Q: An aromatic side chain marks this site on 7,8-dihydroneopterin aldolase from Hyphomicrobiales: a phenylalanine in a helix, facing a 119-residue nanobody.

The target sequence is: MSLPSKVIIEQLELHAYHGWHKHEKEFGQPFTVDIEFDVDIAIEAASDLLQDALDYDAIVTTVRRLFVESRYKLVEAAAATLARGLLEQFPRVDAVHLRIRKLKPPIPERIGAVGVDLRLTRDQL

The starting nanobody is: QVQLVESGGGLVQAGGSLRLSCTASGRTSSIILMAWFRQAPGKEREFLATVFGSNGNTYYMDSVKGRFTISRDKGKNTVYLQMDSLKPEDTAVYYCTADDLSDSGELYWGQGTQVTVSS

Computed backbone of the complex, before any changes:
Amino acid sequence: MSLPSKVIIEQLELHAYHGWHKHEKEFGQPFTVDIEFDVDIAIEAASDLLQDALDYDAIVTTVRRLFVESRYKLVEAAAATLARGLLEQFPRVDAVHLRIRKLKPPIPERIGAVGVDLRLTRDQL
Amino acid sequence: QVQLVESGGGLVQAGGSLRLSCTASGRTSSIILMAWFRQAPGKEREFLATVFGSNGNTYYMDSVKGRFTISRDKGKNTVYLQMDSLKPEDTAVYYCTADDLSDSGELYWGQGTQVTVSS
């Protein structure tokens, strides 16, 4: 009857204005967001009905609202806000795991990305 | 101080090309990136593209991706904007800007160069 799973969105690319430096606030930069939701999918696995499934479009719309339409100096603050908001918006979800990466850090060395990896459970709210 | 001077603007027919230049002078060693903006009459400034001084990485807004190319010379004092497949909506004053790691003041800006695309 139970089917605990991870529902995933990988490599969601967003232009956002989080950061400390003048250019980060003025013209923004590319971020990627990876999301894993801990959720039981037994109902939609049995029914094979779209209305029973977790809605990916709704998840992306929520991420856009919470992450792109806000501005924080620290990626850690943006990530924590997003994680809490996702749990609030999607009550079926027991936990969320986010990986958020700043793809163009203002660092002279060659770095692929900098970012934050966080996990938040519903009982931690 | 850093001074930025744009050049290469002008009048061009739709479908044509222009290459803009921006030369930096003064304390150029502290510059971490250079970028292009534009401003059409009655509109807010629009960010177009940036190139990072340290690693040469570039980033483009969707409105110009595939048509415009930002680049710099190896001396890191001049940045270019190659504009291809120009459209009348590209008509604007084009500004070069630069950032450094200073926490005092604003971005550096040039005076701008006019680009006019006729139909």

How do they meet?

A: That phenylalanine, target F27, lies against binder L33, A35, F37 and F47. CDR3 meets target K22 and H23, while CDR2 reaches the target's proline-rich loop at K104 and P108. Numbering is sequential along each chain, with no antibody scheme. All structures and outcomes here are computed, and none is confirmed by experiment.

Q: Binder D99, in CDR3, forms a salt bridge with target K22, hydrogen-bonds to the side chain and backbone of H23, and packs against both residues. What is the expected binding outcome of D99L?

A: Probably diminished binding, so the starting design remains the reference for comparison. The variant has no reliable modelled placement, but leucine's inability to make those polar bonds is a plausible cause.

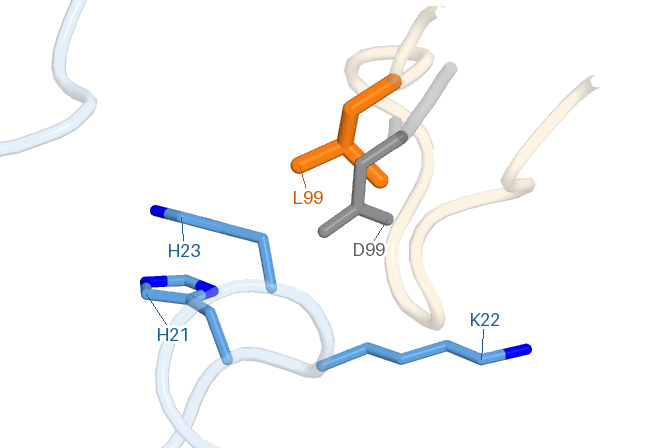
D99L beside target H21, K22 and H23, with the old side chain gray, the new one orange and target residues blue. Each close-up shows one of several predicted models, with close polar atoms joined by dashes; the description keeps to bonds found in a majority of the models.

Q: Binder A35, in CDR1, touches target F27. Is the predicted effect of A35L on affinity positive, negative or null?

A: Negative. The variant's position on the target is uncertain, though leucine may crowd the space that alanine's small methyl group leaves for the ring.

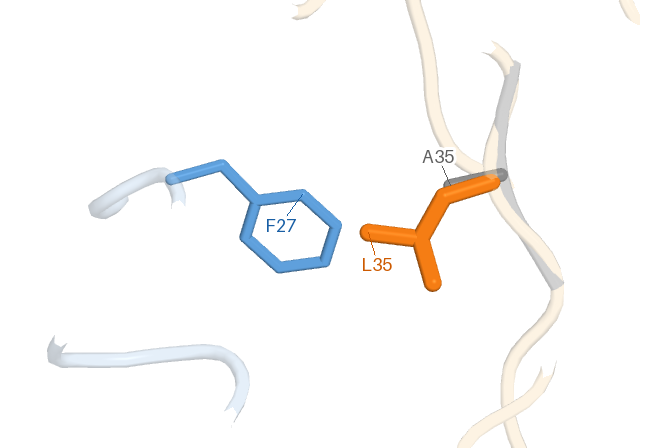
A35L beside target F27, with the variant laid onto the earlier design's pose.

Q: How would binding shift with D99T, which puts a small polar residue at the contact with target K22 and H23?

A: It would likely weaken. No trustworthy arrangement emerges here either. Presumably a neutral hydroxyl cannot replace a carboxylate that both pairs with lysine and accepts hydrogen bonds.

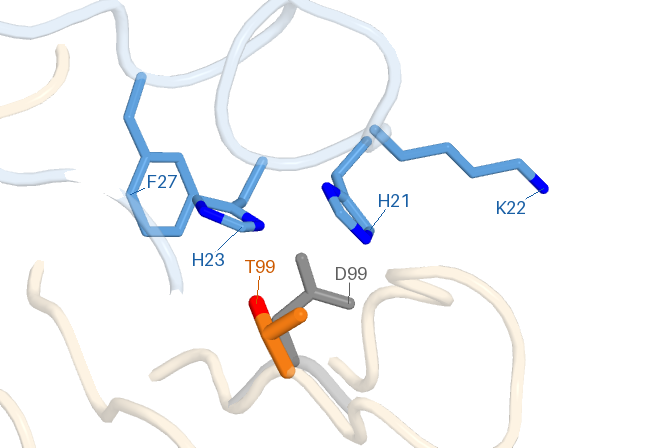
D99T beside target H21, K22, H23 and F27.

Q: Binder N55, in CDR2, only grazes target I107, E109 and R110. Is predicted binding impaired by N55D?

A: No, it is expected to be preserved, and the reference stays. The aspartate finds no lasting partner, and binder S54 loses its contact with target P108, apparently at little cost.

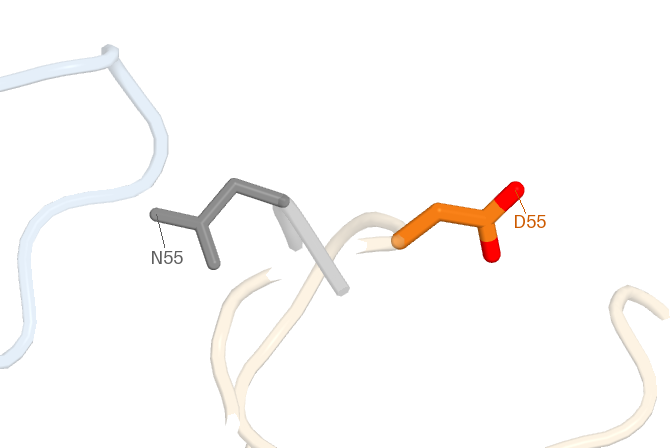
N55D, with the old binder laid onto the new pose and no target residue near enough to draw.

Q: Binder S54, also in CDR2, rests against target P108. What is the expected outcome of S54D relative to the reference?

A: Likely improved binding, and this variant becomes the reference. D54 itself has no consistent target contact, but binder F52 gains packing against target I107, and binder L101 against target P106. The benefit may be indirect, through how the binder settles against that loop.

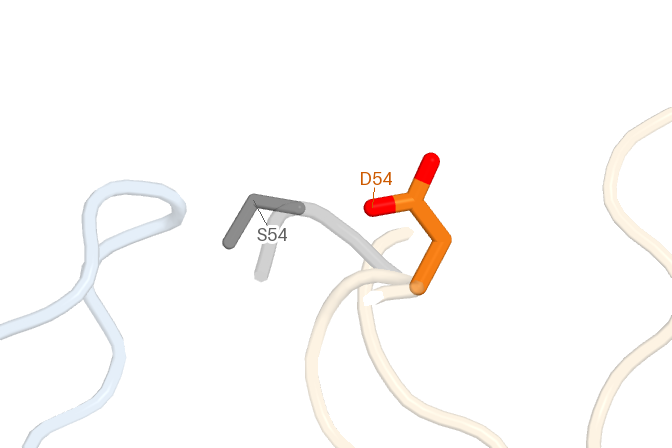
S54D, with the old binder laid onto the new pose and no target residue near enough to draw.

Q: Binder S104, in CDR3, just brushes target K22. What binding outcome is expected from S104Q?

A: Probably unchanged binding, so serine stays. Glutamine is similarly peripheral. Binder L101 loses its packing with target P106 and binder S102 a hydrogen bond to target K22, without an evident penalty.

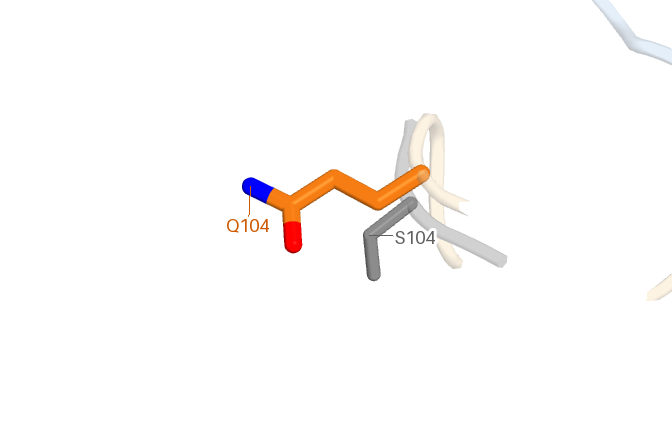
S104Q, with no target residue near enough to draw.

Q: Binder F52, in CDR2, now lies against target P106 and I107. Is the modelled effect of F52V on affinity positive, negative or null?

A: Essentially null, and phenylalanine stays. Valine keeps the contact with target P106 but not I107, while the backbone of binder L101 gains a hydrogen bond to target H21. The large ring seems dispensable here.

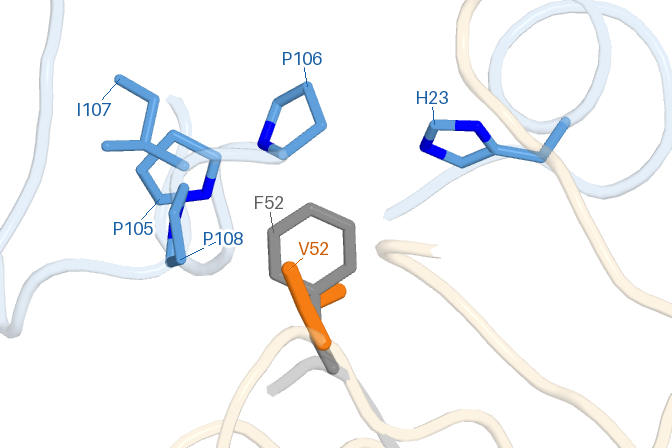
F52V beside target H23, P105, P106, I107 and P108.

Q: Binder D103, in CDR3, hydrogen-bonds to target W20. How would binding shift with D103W?

A: It would likely weaken. The new tryptophan hardly reaches target W20. Target K22 also loses its salt bridges with binder D99 and D100 and its bond to the backbone of binder S102, suggesting that the bulky ring unsettles CDR3.

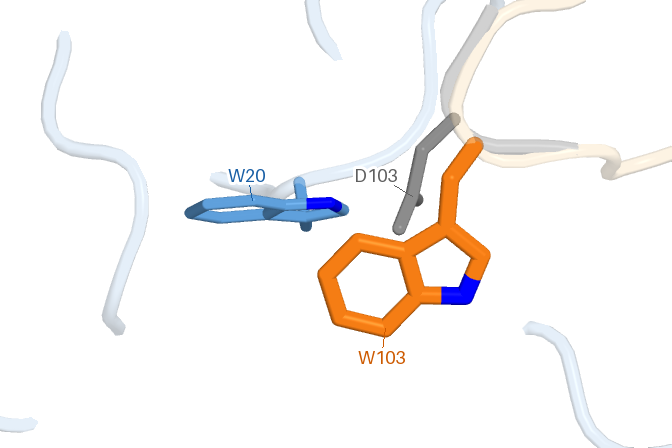
D103W beside target W20.

Q: Binder G105, in CDR3, has only a glancing contact with target K22. Is predicted binding impaired by G105D?

A: Yes, it is predicted to be impaired. Despite its charge, aspartate still only skims that lysine. Binder F52 loses its packing with target I107, and binder L101 with target H21 and P106. Glycine may allow a loop shape that a side chain disfavors.

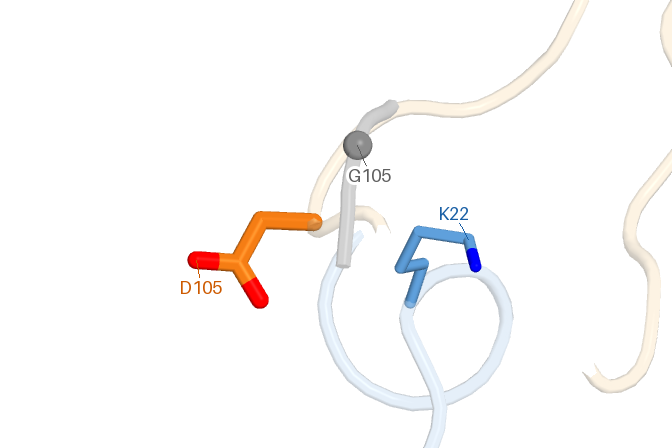
G105D beside target K22.

Q: Binder I32, in CDR1, touches target P108. How is I32F expected to compare with the reference?

A: Binding is likely improved, making S54D+I32F the reference. The ring spans target P106, I107 and P108. Binder F52 trades target P106 and I107 for K104, and binder D54 now meets target P108. A broad aromatic face plausibly suits this nonpolar stretch, since proline rings stack well against aromatics.

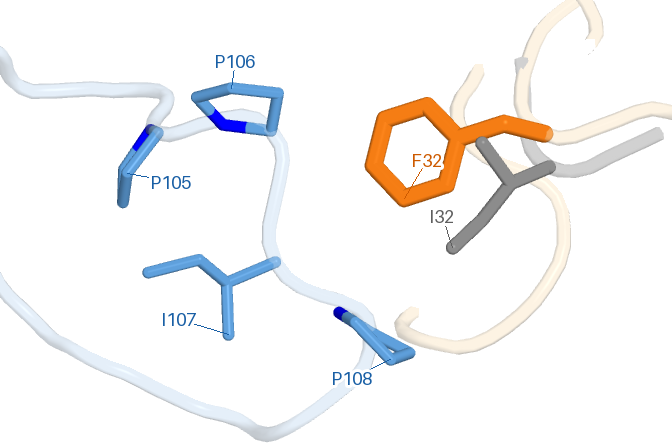
I32F beside target P105, P106, I107 and P108.

Q: Binder L107, in CDR3, sits against target K22, H23, E26 and F27. What is the expected binding outcome of L107M?

A: Probably improved binding, and the reference becomes S54D+I32F+L107M. Methionine touches the same residues, while binder W109 gains packing with target E26, and binder N57 with target K104. A flexible, unbranched chain may follow the helical surface more closely.

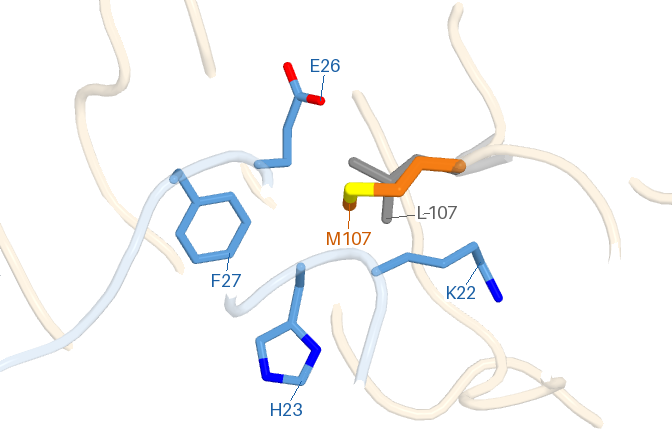
L107M beside target K22, H23, E26 and F27.

Q: With binder F52 now against target K104, is the predicted effect of F52Y on affinity positive, negative or null?

A: About null, so the reference stands. Tyrosine keeps that contact. Binder F32 gains target H23, but binder F32 and D54 both leave target P108, and binder N55 loses a hydrogen bond to the backbone of target I107. The added hydroxyl appears to offer no net advantage.

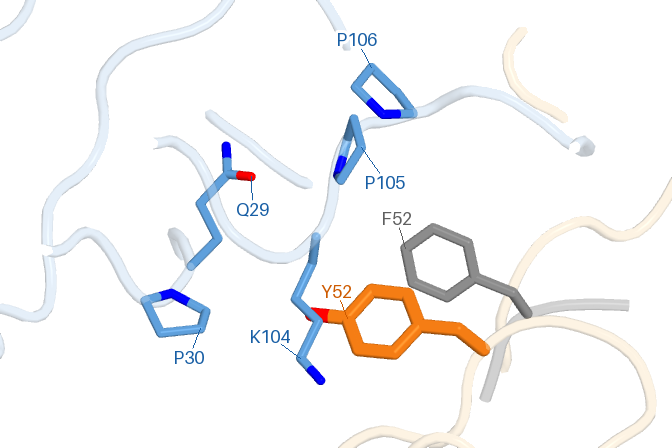
F52Y beside target Q29, P30, K104, P105 and P106.

Q: Binder L101, in CDR3, nestles against target H21 and P106. How would binding shift with L101F?

A: It would likely weaken greatly. Phenylalanine holds no stable target contact. Binder F32 loses target I107 and P108, and binder D54 loses target P108. New contacts from binder F32, F52 and N57, to target H23, P106 and K104 respectively, do not compensate. The ring may be too large or rigid for leucine's niche.

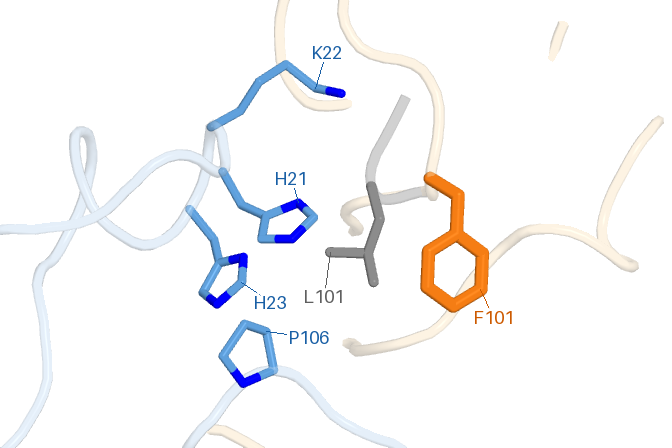
L101F beside target H21, K22, H23 and P106.

Q: Back at binder G105, on the fringe of target K22, is predicted binding impaired by G105E?

A: Yes, it is likely impaired. The longer acid still scarcely reaches the lysine, and binder D103 loses its hydrogen bond to target W20. Both acids may distort the loop, or add unwelcome charge to an already acidic CDR3.

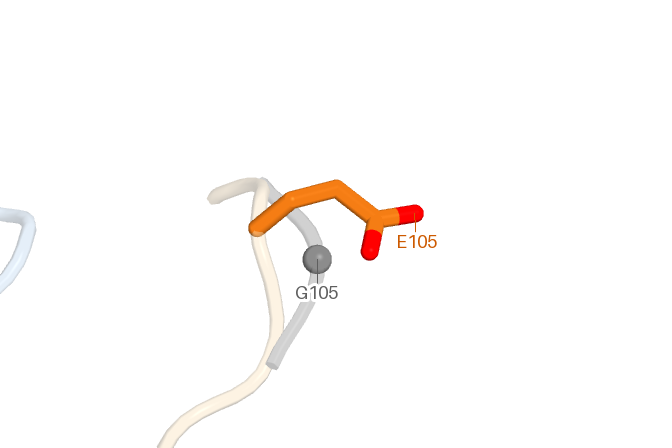
G105E, with no target residue near enough to draw.

Q: Binder D99 still bonds with target K22 and H23. What is expected of D99V relative to the reference?

A: Binding is likely severely impaired. Valine packs against target H23 and F27 but makes none of aspartate's polar bonds. Binder T97 replaces T50 against target F27, while binder N55 and N57 lose their holds on target I107 and K104. With leucine and threonine also faring worse, the carboxylate looks like the feature that matters.

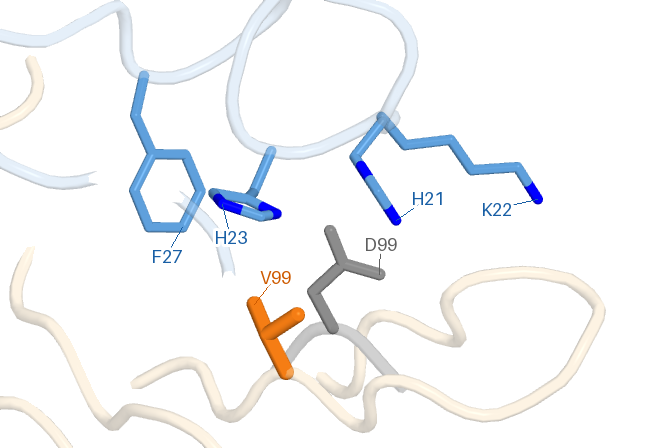
D99V beside target H21, K22, H23 and F27.

Q: Binder T58, in CDR2, hydrogen-bonds through its backbone to target K104. What binding outcome is expected from T58A?

A: Probably diminished binding. Alanine keeps only a faint contact with that lysine, and binder D54, N55 and N57 lose contacts with target P108, I107 and K104 respectively. Although the bond comes from the backbone, threonine's branched side chain may help hold CDR2 in position to make it.

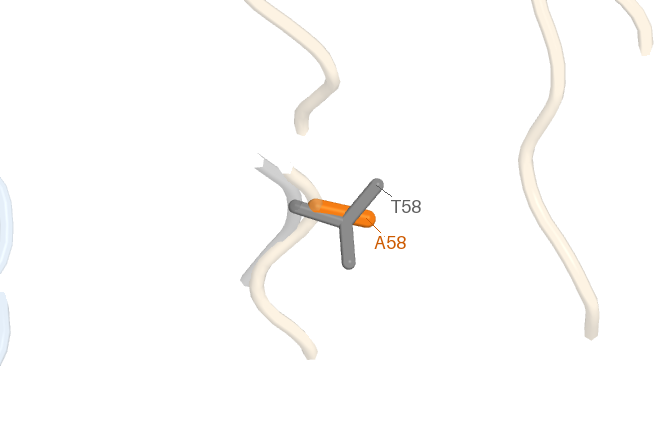
T58A, with no target residue near enough to draw.

Q: Binder D54 currently touches target P108. Is the computed effect of D54R on affinity positive, negative or null?

A: Strongly negative. Arginine still touches that proline, but binder F32 exchanges target P108 for H23, and binder N55 and N57 lose contacts with target I107 and K104. Arginine's bulk, or its positive charge near a target loop bearing K104 and R110, could be responsible. The charge explanation would also fit aspartate's advantage over serine.

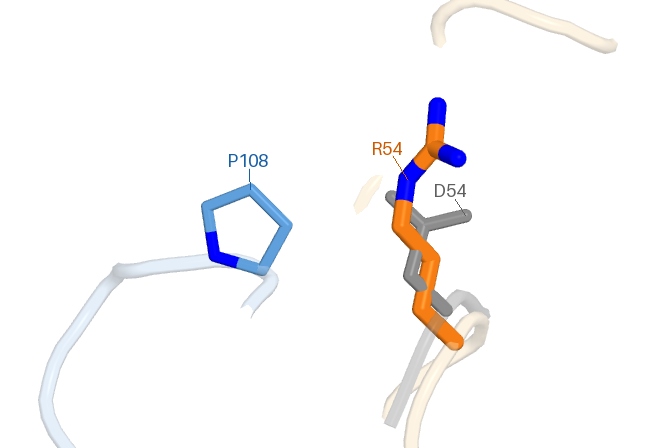
D54R beside target P108.

Q: Binder S102, in CDR3, hydrogen-bonds to target K22 through both backbone and side chain. How would binding shift with S102R?

A: It would likely weaken. Only the backbone bond survives. Losing the hydroxyl and bringing a positive charge near the lysine probably both count against it.

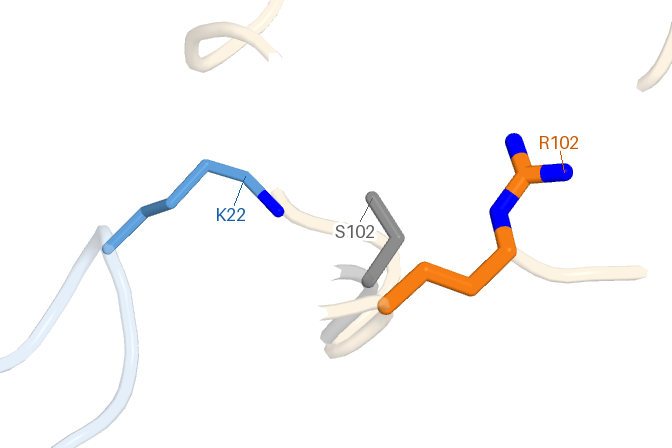
S102R beside target K22.

Q: Which design comes out best overall?

A: I32F+S54D+L107M, which is predicted to bind far better than the starting nanobody, with moderate confidence in the modelled interface.

Its sequence is: QVQLVESGGGLVQAGGSLRLSCTASGRTSSIFLMAWFRQAPGKEREFLATVFGDNGNTYYMDSVKGRFTISRDKGKNTVYLQMDSLKPEDTAVYYCTADDLSDSGEMYWGQGTQVTVSS

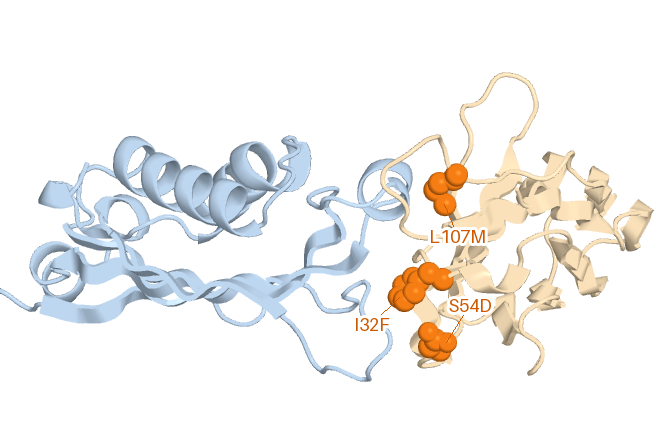
The whole final complex, with the target pale blue, the binder pale orange and side chains that differ from the start as orange spheres.

Q: What does this target want from a binder?

A: Around target K22 and H23, the predictions favor acidic and small polar partners: binder D99 above all, joined by D100 and S102, with D103 bonding to target W20. Target F27 sits among largely nonpolar binder residues, including L33, F37 and F47. In that cluster, alanine is preferred to leucine at binder position 35, and methionine to leucine at 107. Binder Y59 and M61 cover target H15, though no variant tests them.

Along the target's proline-rich loop, the predictions favor a binder with phenylalanine at 32, aspartate at 54, threonine at 58 and leucine at 101. Binder positions 52, 55 and 104 tolerate the mutations tried, without gain. The predictions argue against removing the binder's acid at 99, placing arginine at 54 or 102, putting large aromatics at 101 or 103, and replacing glycine at 105 with an acid.